# Antibody Fv variants against a dinoflagellate SUI1 domain-containing protein

The target was a SUI1 domain-containing protein from Dinophyceae.

Target sequence: MDFAGFEGGGGFDKSDADSNKVHIRMQQRNGRKSWTTVAGFPESVRLPKTGTVLAVDFDKILRALKKTFKTNGVLIKDAEHGSVIQLQGDIRKEVAEFLIEVTAIITKDKVMVHGA

Starting Fv, with heavy (HC) and light (LC) chains each numbered sequentially: VH: EVQLQESGPSLVKPSQTLSLTCSVTGDNPDIEAISWIRKFPGNKLEYMGYINLLDITAYHPSLKSRISITRDTSKNQHYLQLSSVTTEDTATYYCANRSLKYWGEGTLVTVSA VL: DIVLTQSPATLSVTPGDSVSLSCRASQSISDNLHWYQQKSHESPRLLIKYAYRLMSGIPSRFSGSGSGTDFTLSINSVETEDFGMYFCQQNVGQIYTFGGGTKLEIK

Structure prediction before any mutation:
């Protein structure tokens, strides 16, 4: 799959399948606590006009999410899933809206909110 | 507590570059992506483009050859430049966050000889 | 390119009347439709997000409905502070578009 531009604000596109989507899930770890996870957010963006590849600053995104939702969170780097954002609580819909509107890198059609 | 305020000239001559500044204050991550919107005489609104927290931009197709949106995070300022203006660019210019919840007061820019 | 068509262009009403403002999209936009009020000499004010979500601080006499291509903003018992311009806006892509507006004015 060729490296392609992201129409809604750039993006890194590896295929035409669901692997090009951002997946937002709720996970329960110990029965009383839940976490929201964000997987598949673009690692880089190719600018359509210049072809320049800009790396996505996940630490900046994480800091903004933690401040917006007043919650704890971490960035997990996983060989299989890449950079995964993990936030305390079940805030799947709120996080999806933040990623679409505030980062402006992805569009709603590129986001899958599971179980909501 | 969130405040956005536009500043710049109120009068610009045709063929010049219109340059506006949006000063942003407030402790709210929802203002990390800033949009520019203009309202023409006759109440028509046009979304011009944005810059996000990663300095990625997108522009209205009709403006793409003439527009530049940039920012300076150390100053909490965002900048709009629109080159080769004509009288058809006369409008009230607004900055707003990406979700269009927080708006500046707007600044009228008249393009006239 | 998504075109939003608002109707009517002008509504003349007496305070206390209930009114509905229409916004129609040129293609389906699901619930990606938002409503703004703009009074004279003021900036736009977000009233309703995602077709029906009333923003904090907006009076409950405002409500929104619709999905796909046909959307309605309703005001139950119009008050004098409600007169002004109303715009719909879509956020499907990177570059948003607005409707042409409806002017709500005193009869």
């Amino acid at each position: 799959m060729d490296f392609a531009g992201f129409e809604g604000g750039g993006g890194f596109d590896k295929s035409d399948a669901d692997s090009n989507k951002v997946h937002i899930r709720m996970q329960q770890r110990n029965g009383r606590k839940s976490w929201t996870t964000v997987a598949g957010f673009p690692e880089s963006v190719r600018l359509p006009k210049t072809g320049t590849v800009l790396a996505v600053d996940f630490d900046k995104i994480l800091r903004a999410l933690k401040k917006t939702f007043k919650t704890n969170g971490v960035l997990i780097k996983d060989a299989e899933h890449g950079s995964v954002i993990q936030l305390q609580g079940d805030i799947r819909k709120e996080v999806a809206e933040f990623l679409i509107e505030v980062t402006a890198i992805i569009t709603k059609d590129k986001v899958m909110v599971h179980g909501a | 507590e969130v405040q956005l305020q536009e500043s710049g000239p109120s009068l610009v001559k045709p063929s010049q570059t219109l340059s506006l500044t949006c000063s942003v204050t407030g402790d709210n991550p929802d203002i990390e992506a800033i949009s520019w919107i203009r309202k023409f005489p006759g109440n028509k609104l046009e979304y011009m483009g944005y810059i996000n927290l990663l300095d990625i931009t997108a522009y209205h197709p009709s403006l793409k050859s003439r527009i530049s949106i940039t920012r300076d995070t150390s100053k909490n300022q965002h900048y709009l430049q629109l080159s080769s203006v004509t009288t058809e660019d006369t409008a009230t210019y607004y900055c707003a966050n990406r979700s269009l919840k927080y708006w500046g007061e707007g600044t009228l820019v008249t393009v006239s000889a | 390119d998504i075109v939003l068509t608002q109707s009517p262009a002008t509504l003349s009403v007496t305070p206390g009347d209930s009114v509905s403002l229409s916004c129609r999209a040129s293609q389906s936009i699901s619930d990606n439709l938002h409503w703004y009020q703009q009074k004279s000499h003021e900036s736009p004010r977000l009233l309703i997000k995602y077709a029906y979500r009333l923003m904090s601080g907006i009076p409950s006499r405002f409500s929104g409905s619709g999905s796909g291509t046909d959307f309605t903003l309703s005001i139950n018992s119009v008050e004098t502070e409600d007169f002004g311009m109303y715009f719909c806006q879509q956020n499907v892509g990177q570059i948003y578009t607005f409707g042409g507006g409806t002017k709500l004015e005193i009869k």

All structures and binding outcomes here were computed, not measured.

## Trial 1: HC Leu53Phe + HC Tyr59Trp + LC Gly93Glu

These swaps greatly boosted predicted affinity, and the variant became the working design. In CDR-H2, HC Leu53 had packed against target Lys60 and Thr103. The larger ring kept those contacts and the backbone hydrogen bond to Lys60, and also reached target Ile61, Ala64, Phe98 and Val102, a hydrophobic patch spanning two helices.

HC Trp59 picked up target Lys49, while LC Glu93 found no steady partner. The pose shifted, and HC Asp30 replaced HC Asp27 in the salt bridge to target Lys67.

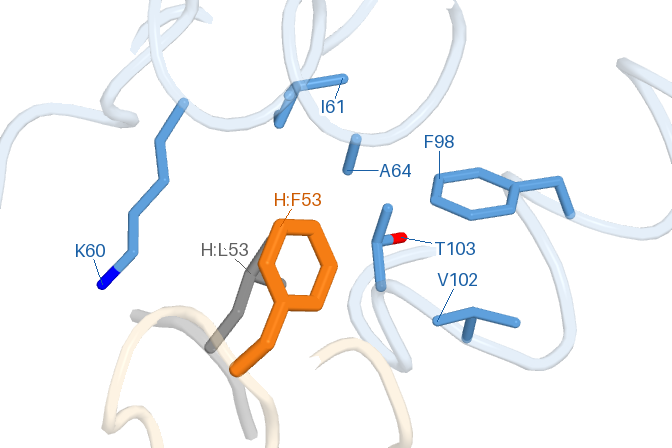
HC Leu53Phe, old side chain gray and new orange, with target Lys60, Ile61, Ala64, Phe98, Val102 and Thr103 in blue. Throughout, dashed lines are the polar contacts of just the one model drawn; the text follows the consensus of the predictions, so the two can differ.

## Trial 2: HC Asn52Gln + HC Ala58Gly + HC Trp59Tyr

This variant was predicted to bind far less avidly than the working design. HC Asn52 had hydrogen-bonded to the backbone of target Thr103, HC Trp59 had rested on target Lys49, and HC Ala58 had lacked a steady contact. The variant could not be placed reliably, so its contacts explained nothing. A longer amide or a flexible glycine may have unsettled CDR-H2.

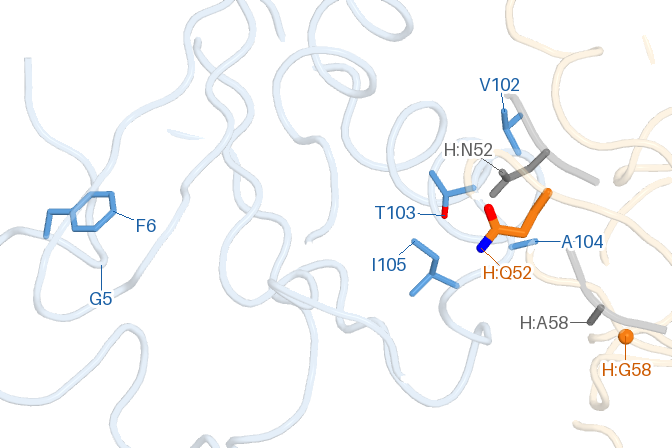
HC Asn52Gln + HC Ala58Gly near target Val102, Thr103, Ala104 and Ile105.

## Trial 3: HC Ser99Thr + LC Ser28His

The pair destabilized the modelled complex and was dropped. In CDR-H3, HC Thr99 lay against target Glu101 as serine had, and LC position 28 still had no steady contact. The damage may have been indirect: CDR-H1 lost packing on target Lys67 and Val102, and LC Arg53 approached the similarly charged target Lys108.

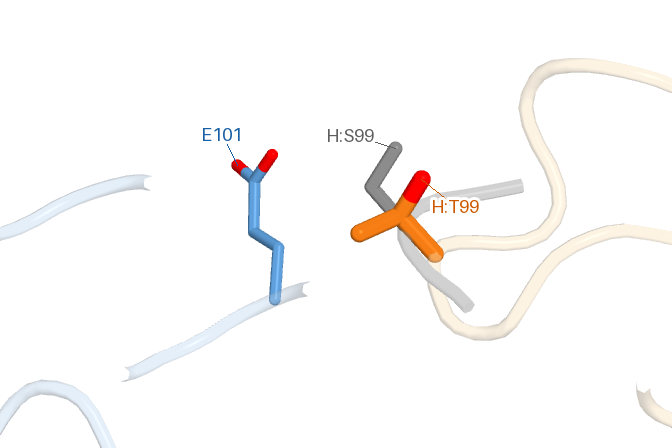
HC Ser99Thr beside target Glu101.

## Trial 4: HC Leu54Tyr + LC Asp31His

Versus the working design, this pair was predicted to bind worse. HC position 54 traded target Lys60 and Ile61 for Val45, Val56, Asp57 and Ile105, hydrogen-bonding to the Asp57 backbone. The pose shifted and HC Phe53 lost target Ile61. In CDR-L1, histidine gave up the salt bridge to target Lys108. The new contacts apparently did not repay these losses.

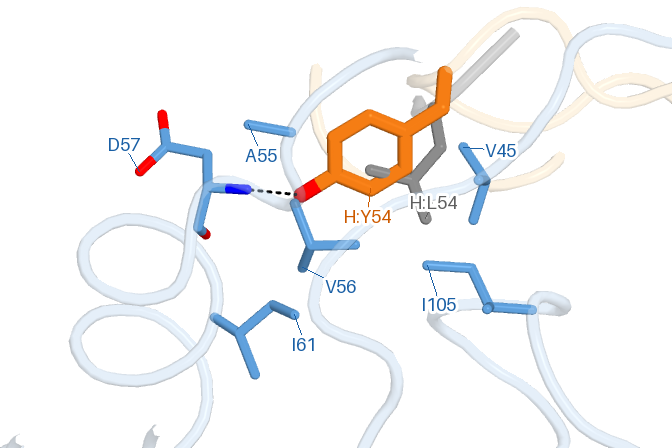
HC Leu54Tyr, with the old binder laid onto the new pose, near target Val45, Val56, Asp57, Ile61 and Ile105.

## Trial 5: LC Tyr50Asp + LC Gln94Leu

This variant was predicted to be affinity-enhancing, and both swaps were carried forward. In CDR-L2, tyrosine had only leaned on target Lys108, whereas aspartate paired with its charge. In CDR-L3, glutamine had grazed target Ala104 and Ile105, and leucine settled against Thr107 in the same largely hydrophobic loop. Either swap could have contributed.

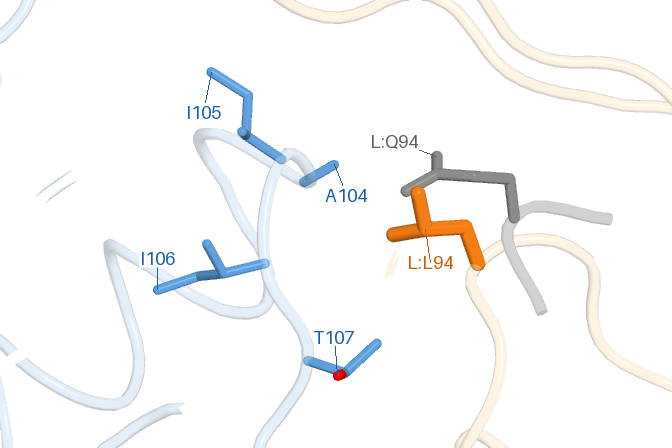
LC Gln94Leu beside target Ala104, Ile105, Ile106 and Thr107.

## Trial 6: HC Glu32Gly + LC Asp50Tyr

These swaps compromised predicted affinity and were not kept. LC Tyr50 returned to packing on target Lys108, forfeiting the salt bridge. HC Glu32 had no steady contact and glycine only brushed target Val102, but CDR-H1 rearranged: HC Ile31 left target Ala64 and Lys67, and the Lys67 salt bridge reverted to HC Asp27.

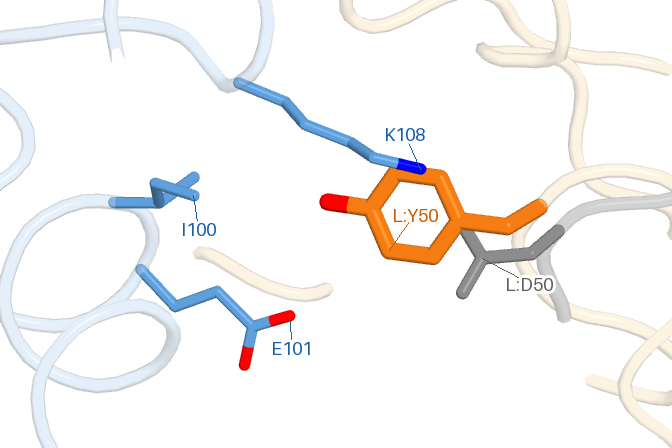
LC Asp50Tyr near target Ile100, Glu101 and Lys108.

## Trial 7: LC Asn91Ser + LC Val92Ala

This variant was predicted to bind more avidly and became the working design. Before and after, both CDR-L3 positions only skimmed target Thr107, with position 92 also near Asp109. The gains lay elsewhere: LC Asn32 hydrogen-bonded to target Lys108, LC Lys49 formed a salt bridge with target Glu97, and LC Leu94 reached target Ile105. Smaller side chains may have let the light chain seat better.

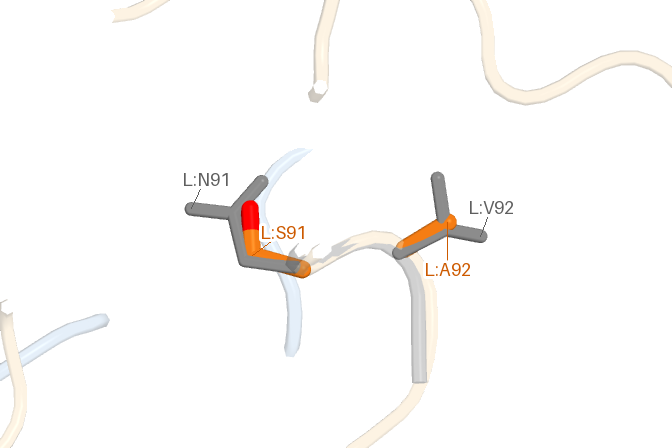
LC Asn91Ser + LC Val92Ala, with no target residue close enough to draw.

## Trial 8: HC Tyr50Asn + LC Ala92Asp

The pair strongly destabilized the modelled complex. HC Tyr50 had packed on target Ala104 and hydrogen-bonded to its backbone; asparagine, probably too short, hardly reached it. LC Asp92 remained marginal, though it placed an acid near target Asp109. CDR-H1 also lost its HC Asp30 salt bridge and some HC Ile31 packing.

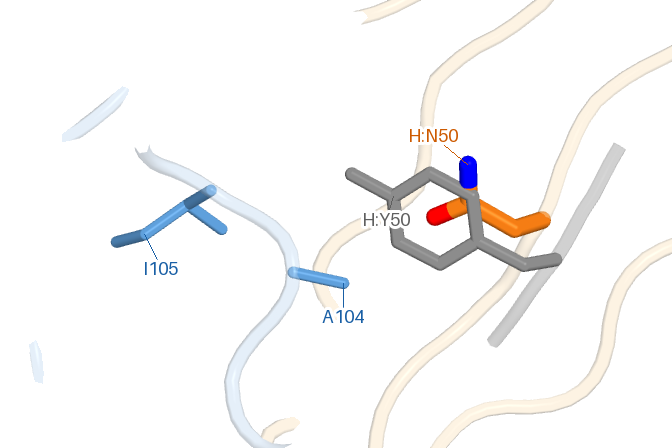
HC Tyr50Asn beside target Ala104 and Ile105.

## Trial 9: HC Ile31Leu + LC Asp50Glu

Versus the working design, this pair was predicted to bind about equally well, and was not adopted. HC Leu31 kept target Ala64 but lost Lys67 and Phe98. LC Glu50 preserved the salt bridge to target Lys108, although the LC Asn32 hydrogen bond disappeared. Keeping a hydrophobe and an acid at these sites seemed sufficient.

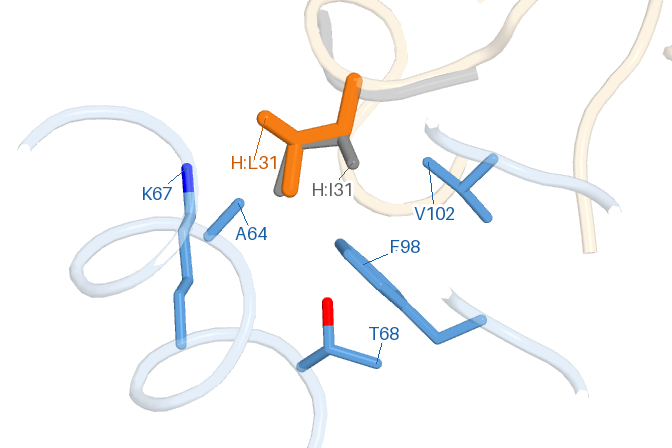
HC Ile31Leu near target Ala64, Lys67 and Phe98.

## Trial 10: HC Tyr50Leu + HC Arg98Val

This variant was predicted to be sharply affinity-lowering. HC Leu50, lacking a hydroxyl, lost the hydrogen bond and most of the contact with target Ala104. In CDR-H3, valine kept Ala104 but lost target Glu101, whose acidic side chain probably suited arginine. The pose shifted and CDR-H1 again shed contacts.

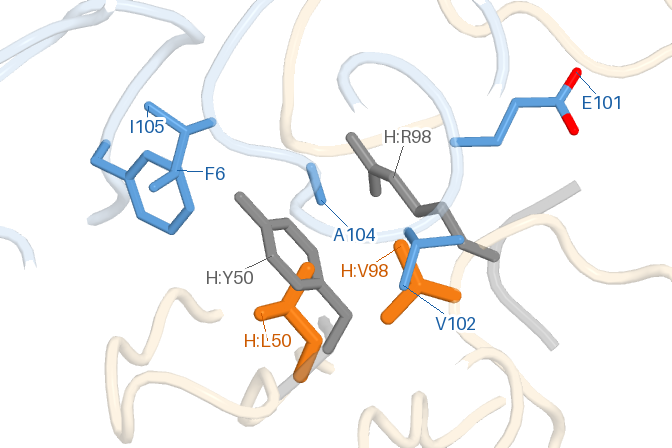
HC Tyr50Leu + HC Arg98Val near target Glu101, Val102, Ala104 and Ile105.

## Trial 11: HC Leu54Val + HC Thr57Ser

These swaps reduced predicted affinity. The shorter HC Val54 retained target Lys60 but lost Ile61. HC Ser57, like threonine, made only glancing contacts around target Pro48. Both replacements tried at HC position 54 lost Ile61, suggesting that leucine fitted this spot well.

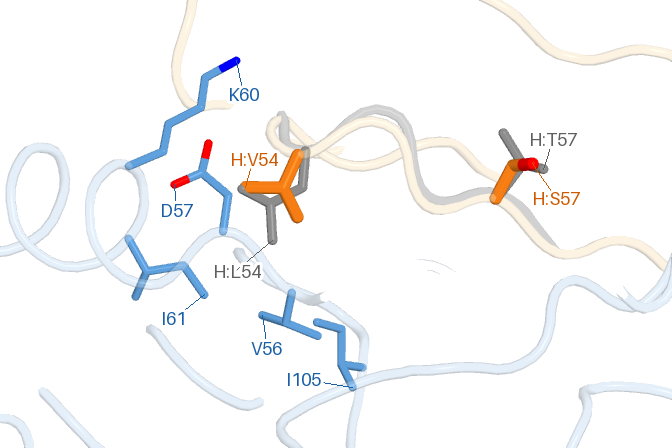
HC Leu54Val + HC Thr57Ser near target Val56, Asp57, Lys60 and Ile61.

## Trial 12: HC Ile31His + LC Asp50Gln

This variant was predicted to bind less avidly than the working design. HC His31 kept target Ala64 and Lys67 but lost Phe98, and neutral LC Gln50 scarcely met target Lys108. The salt bridges from HC Asp30 to target Lys67 and LC Lys49 to target Glu97 also went. Since trial 9 tolerated losing Phe98, the missing charge or histidine's polarity seemed the likelier cause.

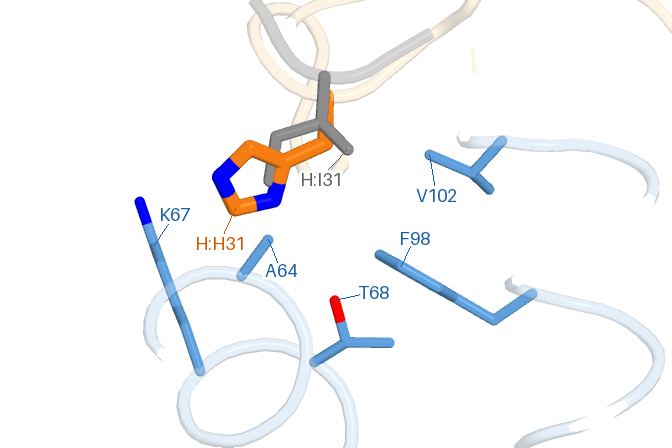
HC Ile31His near target Ala64, Lys67 and Phe98.

## Trial 13: HC Trp59Tyr + LC Ala92Asn

The pair left the modelled complex about as stable, and the working design stood. HC Trp59 had by now covered target Pro48 and Lys49; tyrosine kept only Lys49. LC Asn92 stayed peripheral, near target Thr107. Either ring appeared adequate at HC position 59.

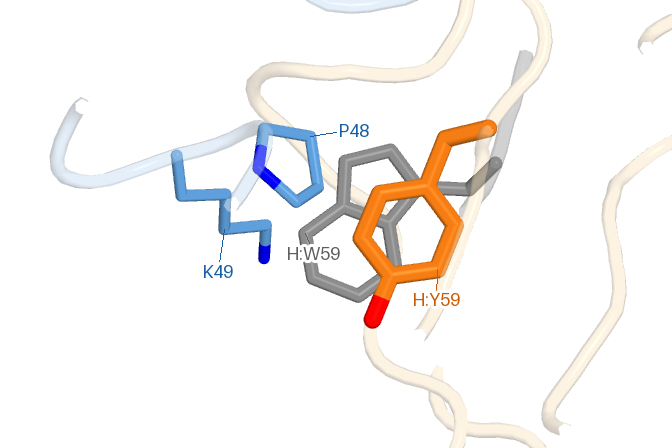
HC Trp59Tyr beside target Pro48 and Lys49.

## Trial 14: HC Phe53Leu + HC Trp59Tyr + LC Ala92Val

Versus the working design, this combination was predicted to bind far worse. HC Leu53 kept the backbone hydrogen bond to target Lys60 but packed only on Thr103, vacating the hydrophobic patch, and HC Ile31 lost target Ala64 and Phe98. HC Tyr59 again lost target Pro48, and LC Val92 remained marginal. Because trial 13 tolerated HC Tyr59, losing phenylalanine was the likeliest cause, though valine may have contributed.

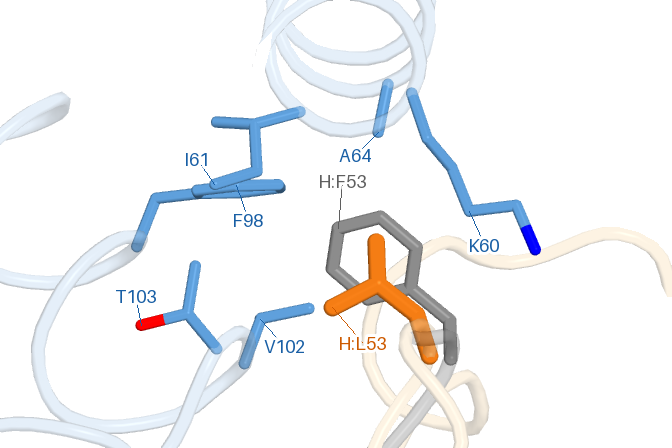
HC Phe53Leu with target Lys60, Ile61, Ala64, Phe98, Val102 and Thr103.

## Trial 15: HC Arg98Ile + LC Ser91Gly

This variant was predicted to be strongly affinity-lowering. HC Ile98 still packed on target Glu101 and Ala104, and LC Gly91 still grazed target Thr107, so local contacts did not explain the drop. Elsewhere, the light-chain bonds gained in trial 7 vanished. Losing a positive charge near Glu101 or loosening CDR-L3 could have been responsible.

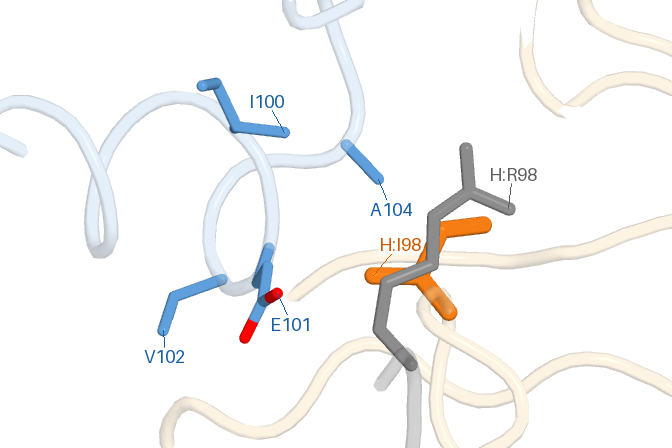
HC Arg98Ile near target Glu101, Val102 and Ala104.

## The final design and what the target favored

The best design came from trial 7 and was predicted to bind far better than the start. It carried HC Leu53Phe + HC Tyr59Trp + LC Tyr50Asp + LC Asn91Ser + LC Val92Ala + LC Gly93Glu + LC Gln94Leu.

Final sequence: VH: EVQLQESGPSLVKPSQTLSLTCSVTGDNPDIEAISWIRKFPGNKLEYMGYINFLDITAWHPSLKSRISITRDTSKNQHYLQLSSVTTEDTATYYCANRSLKYWGEGTLVTVSA VL: DIVLTQSPATLSVTPGDSVSLSCRASQSISDNLHWYQQKSHESPRLLIKDAYRLMSGIPSRFSGSGSGTDFTLSINSVETEDFGMYFCQQSAELIYTFGGGTKLEIK

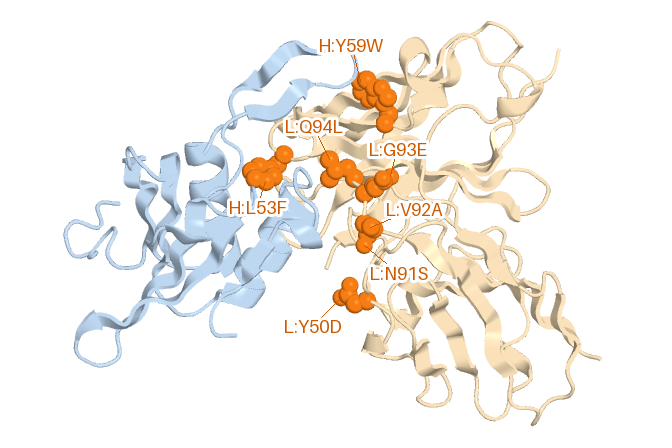
The final complex, target pale blue and binder pale orange, with side chains that differ from the start as orange spheres.

Although every trial combined swaps, the predictions favored a consistent arrangement. Phenylalanine at HC position 53 filled the patch around target Ile61, Ala64, Phe98 and Val102, flanked by HC Leu54 and an aliphatic residue at HC position 31. HC Tyr50 and Asn52 hydrogen-bonded to the backbone of target Ala104 and Thr103, while HC Arg98 lay against target Glu101.

Around that core, the predictions favored complementary charges: acids at LC positions 31 and 50 for target Lys108, HC Asp30 for target Lys67, and LC Lys49 and Arg53 for target Glu97 and Glu101. LC Leu94 suited the target loop from Ile105 to Thr107, with small LC Ser91 and Ala92 nearby. HC position 59 and LC position 92 allowed some latitude.

The changes to avoid, judging by the variants predicted to bind worse, were shrinking HC Phe53 or Tyr50, resizing HC Leu54, making HC Arg98 aliphatic, and removing either acid facing target Lys108.